Student: What is the starting design, and how does it sit on its target?

The target, nucleoid-associated protein DESAMIL20_827 from Desulfurella: MTKGFGGFDMNSLMSQAKKMQKEIERIQQEAAKEITQVSVGGGMITVSANGDGEVVEIKISKELLSDDVEMLEDLLLSGVNEAIRKAKEKVKEKMSALTGGISIPGL

The starting miniprotein binder: SPELEAKAKELKEILKRFTKQLMKHDAKYAKELREVLKKIEEAKNLKELLGATEELIEIVKKYKLPKYAEALLKIVVAILKGGIAMMQ

Structure prediction before any mutation:
Amino acid sequence: MTKGFGGFDMNSLMSQAKKMQKEIERIQQEAAKEITQVSVGGGMITVSANGDGEVVEIKISKELLSDDVEMLEDLLLSGVNEAIRKAKEKVKEKMSALTGGISIPGL
Amino acid sequence: SPELEAKAKELKEILKRFTKQLMKHDAKYAKELREVLKKIEEAKNLKELLGATEELIEIVKKYKLPKYAEALLKIVVAILKGGIAMMQ
């Protein structure tokens, strides 16, 4: 009884919506596992972030630790922000590939 | 009908999960999405849920979010409009 409006099929549309939501979630979960690493300060700091935008590793060269703390702070800010930005950009690129042969009802 | 009510509940869950996912990508639109999420959660019938969904589409267009967002929401709108028509 859910069919009756000239090709409208609520069950088919619901199935499409569920499938698309599952695919979106799958891509997000796989991207969250991907690690993006950046280097700043000529390699003196490396920062790693995942697709959820979490910083998971920071490595600092010992040479930088004996230097001006303001320089360390500036490089860390740059590295963290860049790592998060690039990691999120990868997720956005994967999500943008979701284009669809999605059928619209009523045709 | 119990079948239509069950599907409305499923759509509500799809919209809630999707809206929360969009909120994770950028703080710039998270406030507007949070307000729409509240409307989705509080929606008591198909017409209210349709209204919240249309607000979500407006946010997607305003911030030029990726095409997959609008595609999913258009499917949800089609389901809601069909369900409302069946009640009349």
């Amino acid at each position: 009884m859910t069919k009756g409006f000239g090709g409208f099929d609520m069950n088919s549309l619901m199935s499409q919506a569920k499938k698309m939501q599952k695919e979106i979630e799958r891509i997000q979960q796989e991207a969250a596992k991907e690690i993006t690493q950046v280097s700043v300060g000529g390699g003196m700091i490396t920062v790693s972030a995942n697709g959820d935008g979490e910083v998971v590793e920071i490595k600092i060269s010992k040479e930088l630790l004996s230097d001006d703390v303001e320089m360390l702070e500036d490089l860390l800010l740059s590295g963290v922000n860049e790592a998060i930005r690039k990691a999120k950009e990868k997720v956005k690129e994967k999500m943008s590939a979701l284009t669809g042969g999605i059928s619209i009802p009523g045709l | 009908s119990p079948e239509l009510e069950a599907k409305a509940k499923e759509l509500k869950e799809i919209l809630k999960r999707f809206t929360k996912q969009l909120m994770k990508h950028d703080a710039k639109y998270a406030k507007e999405l949070r307000e729409v999420l509240k409307k989705i959660e509080e929606a008591k019938n198909l017409k209210e849920l349709l209204g919240a969904t249309e607000e979500l589409i407006e946010i997607v267009k305003k911030y030029k979010l990726p095409k997959y967002a609008e595609a999913l929401l258009k499917i949800v709108v089609a389901i809601l409009k069909g369900g409302i028509a069946m009640m009349q």

Tutor: The binder's first and fourth helices lie against a largely helical, methionine-rich surface. Its Leu72, Ile75 and Ile79 cover the target's Met10, Leu13, Met14, Ala17 and Met20, while its Glu10, Arg17 and Lys24 form salt bridges. Every structure and binding effect here is computed, not measured.

Student: What happens with the binder's tyrosine 68 to lysine and leucine 72 to methionine?

Tutor: The variant ranks lower, with no reliable pose. Tyr68 originally rests on the target's Ile24, Met95 and Leu98, where a charge may be unwelcome, but either substitution could be responsible.

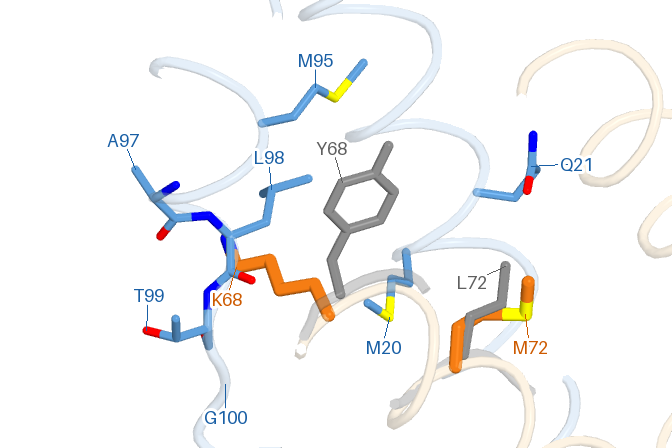
Tyrosine 68 to lysine and leucine 72 to methionine on the earlier pose, with old side chains gray, new ones orange and target residues, including Met20 and Met95, blue. Throughout, dashed lines are the polar contacts of just the one model drawn; the description keeps to bonds found in a majority of the models.

Student: And isoleucine 79 to leucine?

Tutor: It is predicted to be tolerated. Leucine, similarly sized and nonpolar, still covers the target's Met10, Leu13 and Met14, although the binder's Leu4 and Lys7 lose Met10. The starting design remains the incumbent, the best so far.

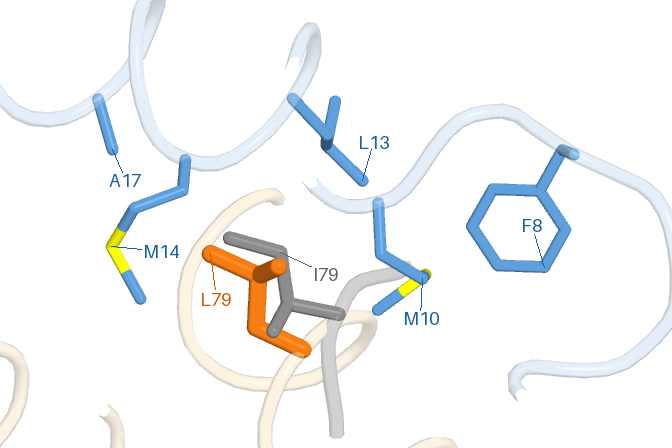
Isoleucine 79 to leucine, beside target Met10, Leu13 and Met14.

Student: Leucine 72 to alanine?

Tutor: That is predicted to weaken binding, and the pose becomes uncertain. A methyl group probably cannot fill leucine's space against the target's Ala17 and Met20.

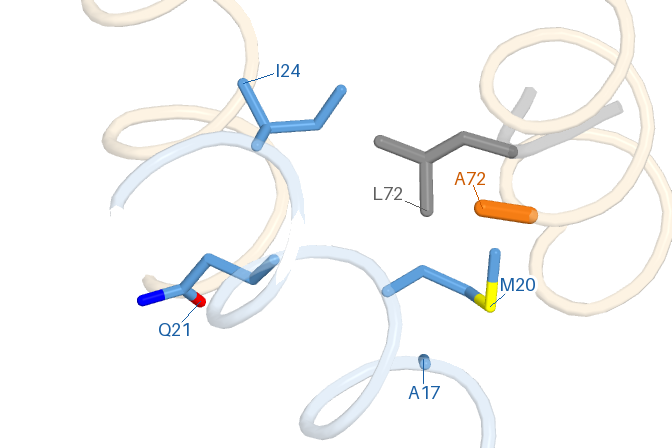
Leucine 72 to alanine, near target Ala17 and Met20.

Student: What about lysine 7 to arginine together with leucine 72 to alanine?

Tutor: This variant also ranks lower and lacks a dependable pose. Lys7 originally touches the target's Met10 and Met14 and hydrogen-bonds to Asn11. Since Ala72 already fares worse alone, arginine's effect is unclear.

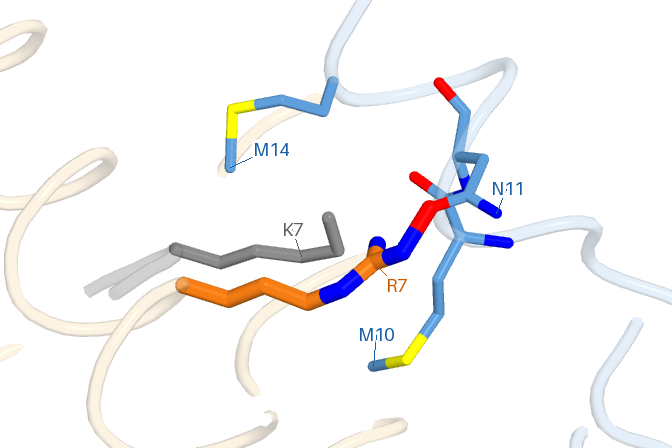
Lysine 7 to arginine, with target Met10, Asn11 and Met14.

Student: Leucine 72 to aspartate?

Tutor: It is predicted to be damaging. The binder's placement is unresolved, but burying a carboxylate against the target's Ala17 and Met20 would likely cost hydration without supplying a partner.

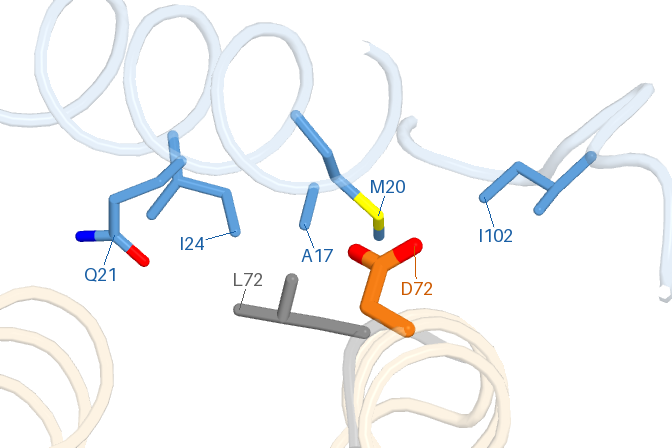
Leucine 72 to aspartate on the earlier pose, near target Ala17 and Met20.

Student: How does isoleucine 75 to tryptophan fare?

Tutor: A weaker binder is expected, with no convincing pose. Isoleucine fits against the target's Leu13, Ala17 and Ile102, where an indole ring may be too bulky.

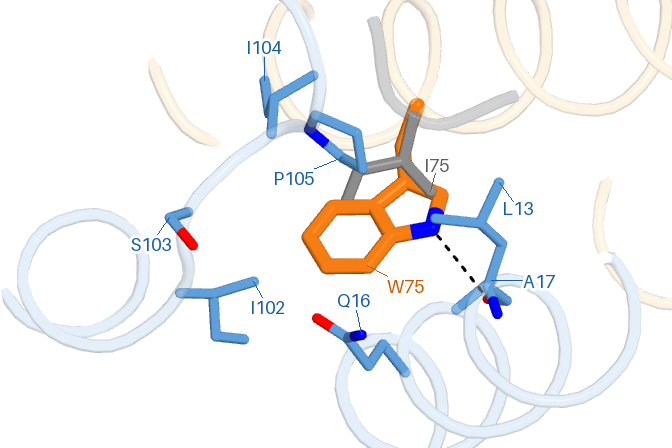
Isoleucine 75 to tryptophan, among target Leu13, Ala17 and Ile102.

Student: Arginine 17 to leucine?

Tutor: This is predicted to diminish binding. Leucine cannot make arginine's salt bridge to the target's Glu25, a plausible cause, though the new pose is too uncertain to tell.

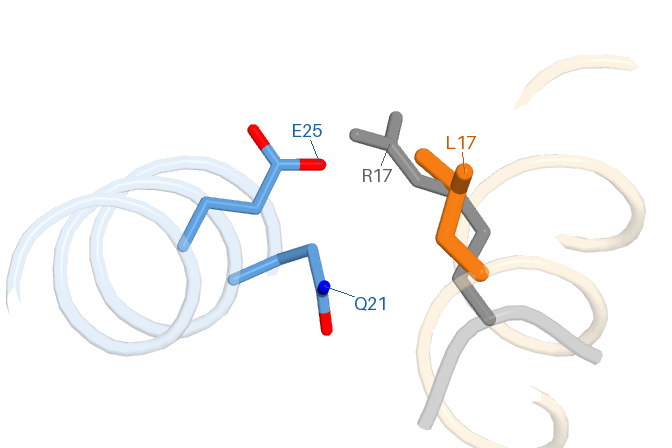
Arginine 17 to leucine, near target Gln21 and Glu25.

Student: And isoleucine 14 to lysine?

Tutor: It ranks lower and yields no trustworthy pose. Isoleucine lies against the target's Gln21, and a flexible, charged chain probably replaces that packing poorly.

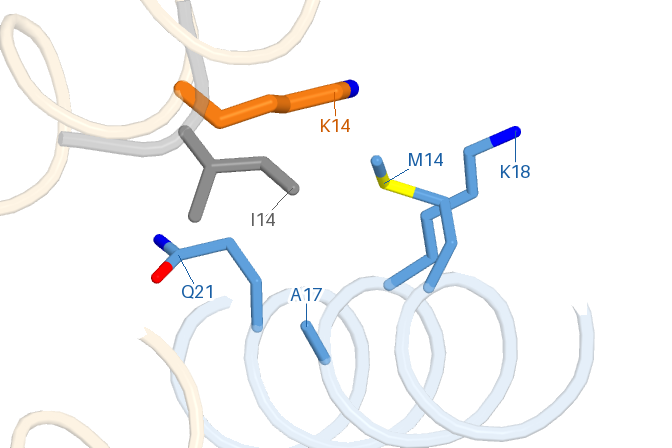
Isoleucine 14 to lysine on the earlier pose, near target Lys18 and Gln21.

Student: Phenylalanine 18 to isoleucine?

Tutor: The ranking is essentially unchanged, so the incumbent stays. Phenylalanine only grazes the target's Gln21 and Ile24, and isoleucine grazes Gln21, suggesting the ring is dispensable.

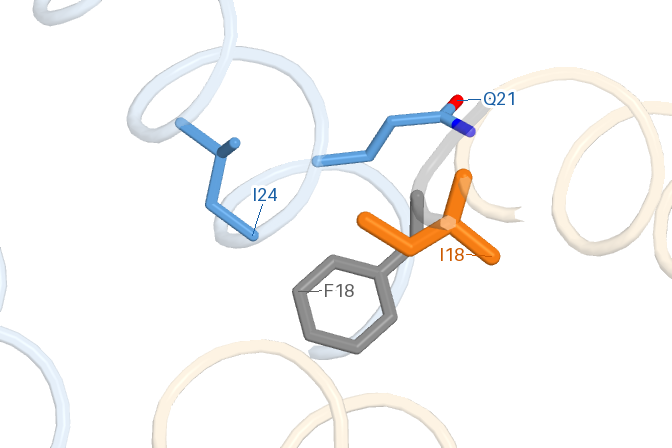
Phenylalanine 18 to isoleucine, beside target Gln21 and Ile24.

Student: Isoleucine 14 to aspartate?

Tutor: Binding is predicted to weaken, again without a settled pose. Both charges fare worse here, so the packing against the target's Gln21 seems to favor a nonpolar side chain.

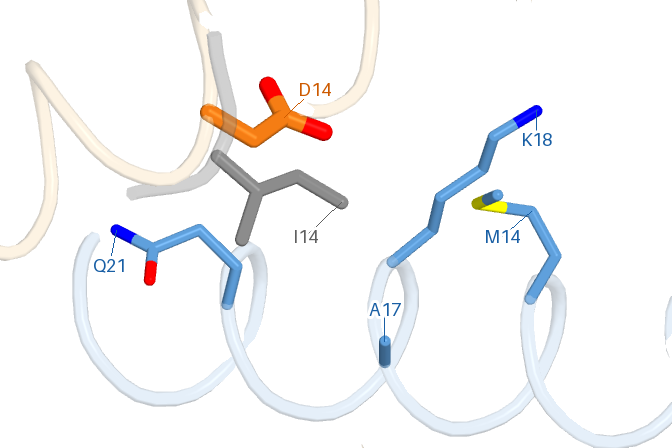
Isoleucine 14 to aspartate on the earlier pose, near target Lys18 and Gln21.

Student: Phenylalanine 18 to leucine?

Tutor: This is predicted to be advantageous and becomes the incumbent. Leucine itself only brushes the target's Gln21, but the binder's Ile14 gains a backbone hydrogen bond to that residue, and its Ala71 meets the target's Met20. The benefit may be indirect, since the contacts at 18 do not explain why leucine beats isoleucine.

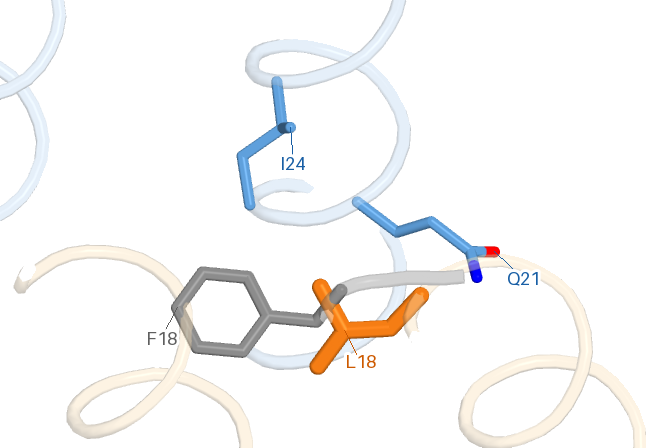
Phenylalanine 18 to leucine, beside target Gln21 and Ile24.

Student: What about leucine 72 to asparagine?

Tutor: It ranks far lower, with no reliable pose. The incumbent's Leu72 covers the target's Ala17, Met20 and Gln21, and a polar amide probably suits that mostly nonpolar patch badly.

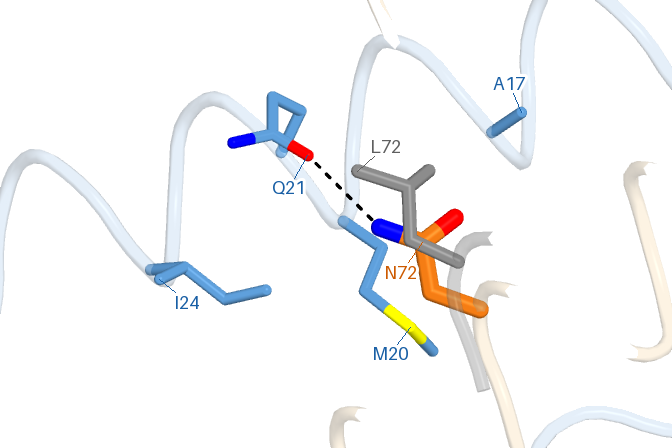
Leucine 72 to asparagine, near target Ala17, Met20 and Gln21.

Student: Leucine 72 to tyrosine?

Tutor: It is expected to be a weaker binder. Tyrosine keeps leucine's partners, adds the target's Ile24 and hydrogen-bonds to Ala17's backbone. However, the binder's Ile14 loses the target's Ala17 and Gln21 backbone-mediated bond, and its Tyr68 gains Leu98 but loses a hydrogen bond to Gln28. The larger ring may unsettle its neighbors.

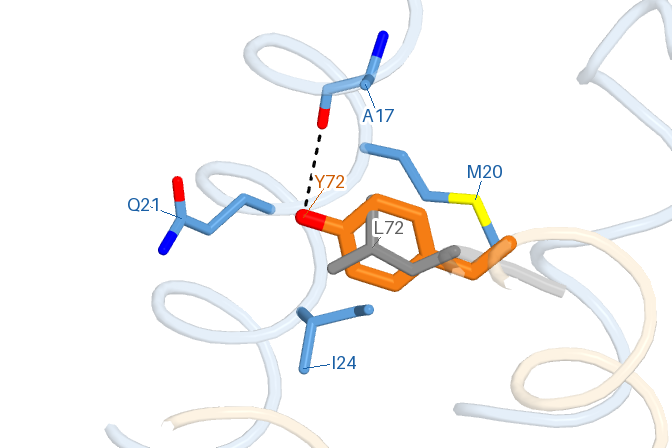
Leucine 72 to tyrosine, among target Ala17, Met20, Gln21 and Ile24.

Student: Tyrosine 68 to phenylalanine?

Tutor: That is predicted to be tolerated, leaving the incumbent in place. The ring keeps the target's Ile24 and Met95 and adds Leu98, while salt bridges form elsewhere. The hydroxyl's bond to the target's Gln28 appears expendable.

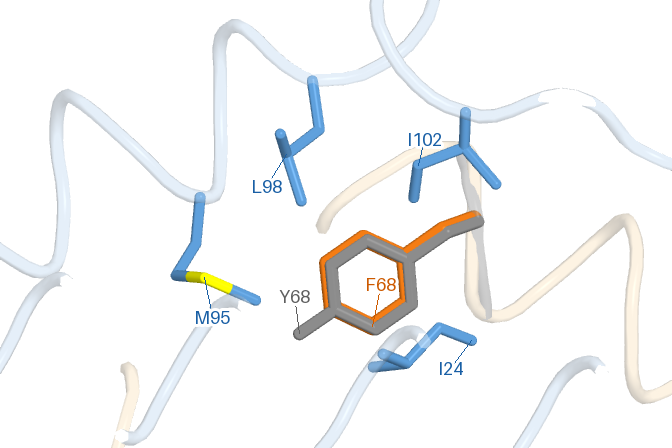
Tyrosine 68 to phenylalanine on the new pose, with target Ile24, Met95 and Leu98.

Student: And tyrosine 68 to phenylalanine with isoleucine 75 to lysine?

Tutor: The pair is predicted to be severely damaging, and the pose is unresolved. Phe68 alone is neutral, which implicates Lys75. It would put a charge where isoleucine nestles among the target's Leu13, Gln16, Ala17 and Ile104.

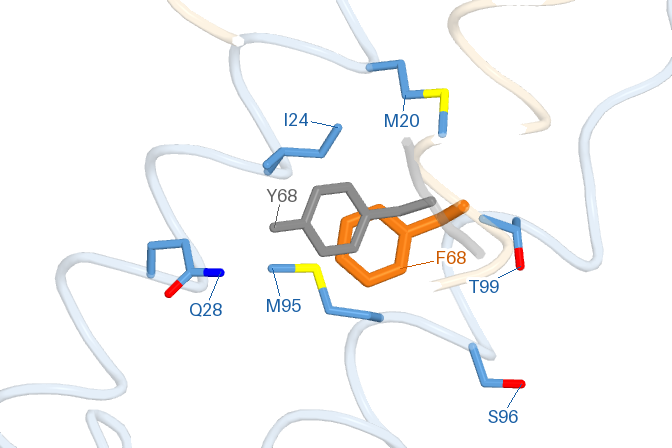
Tyrosine 68 to phenylalanine on the earlier pose, near target Ile24, Gln28 and Met95.

Student: Histidine 25 to leucine?

Tutor: This is predicted to strengthen binding and joins Leu18 in the incumbent. Histidine hardly reaches the target's Gln28, whereas leucine settles against its Val91, Lys92 and Met95. The binder's Pro66 also meets that methionine as Tyr68 leaves it, and several hydrogen bonds rearrange. The added nonpolar packing is the likely benefit.

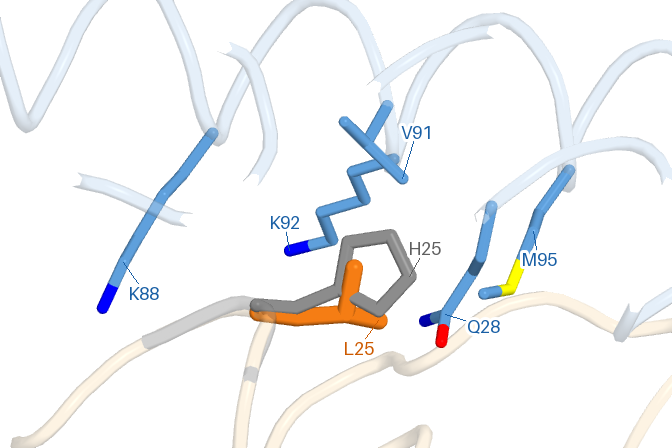
Histidine 25 to leucine on the new pose, with target Val91, Lys92 and Met95.

Student: Alanine 71 to glutamate?

Tutor: It ranks about level, and the incumbent stays. Alanine rests on the target's Ile102, while glutamate only skims Met20, Gly100 and Ile102, perhaps leaving its charge in water.

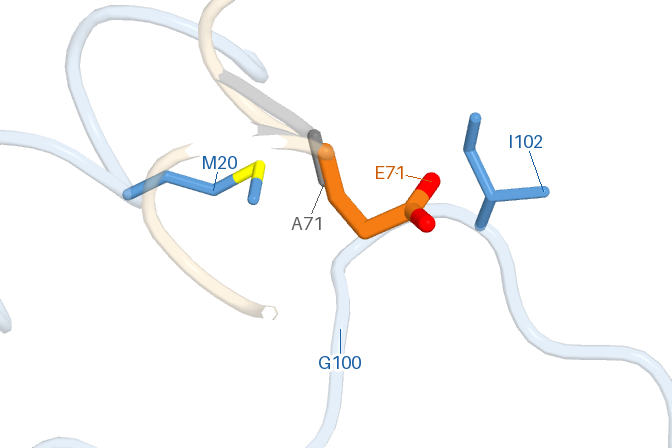
Alanine 71 to glutamate, near target Met20, Gly100 and Ile102.

Student: Aspartate 26 to tryptophan with methionine 86 to leucine?

Tutor: Together they are predicted to boost binding, and both are kept. Aspartate scarcely meets the target's Lys88, whereas tryptophan lies against its Lys92, whose long chain can suit an aromatic face. Position 86 only grazes the target's Met10 either way. The binder's Tyr68 regains the target's Met95, though two backbone hydrogen bonds disappear. Neither substitution appears alone, so the credit cannot be divided.

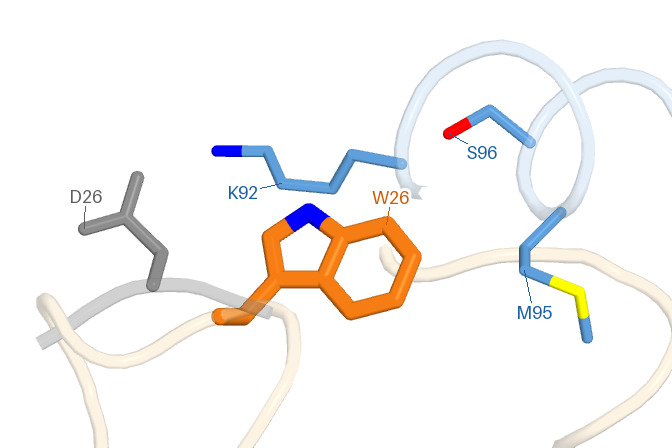
Aspartate 26 to tryptophan on the new pose, with target Lys92, Met95 and Ser96.

Student: Which design is best overall?

Tutor: The one carrying Leu18, Leu25, Trp26 and Leu86. It ranks far higher than the start and has a confidently predicted interface.

Its sequence: SPELEAKAKELKEILKRLTKQLMKLWAKYAKELREVLKKIEEAKNLKELLGATEELIEIVKKYKLPKYAEALLKIVVAILKGGIALMQ

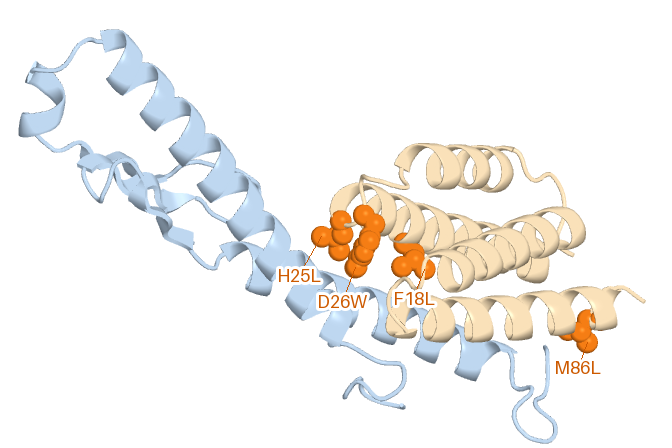
The final complex, target pale blue and binder pale orange, with side chains that differ from the start as orange spheres.

Student: What does this target want from a binder?

Tutor: The predictions favor medium-sized aliphatic side chains along the target's stretch from Met10 to Gln21: the binder's Ile14, Leu72 and Ile75, with isoleucine or leucine at 79. They favor keeping Arg17 opposite the target's Glu25, and tyrosine or phenylalanine serves at 68, against its Ile24 and Met95.

Leucine is preferred at the binder's position 18, apparently indirectly, and at 25, where it reaches the target's Met95. Trp26 against the target's Lys92 is favored in combination with Leu86.

Avoid charge at binder positions 14, 72 and 75, a small or polar residue at 72, and large rings at 72 or 75, even when a ring adds contacts.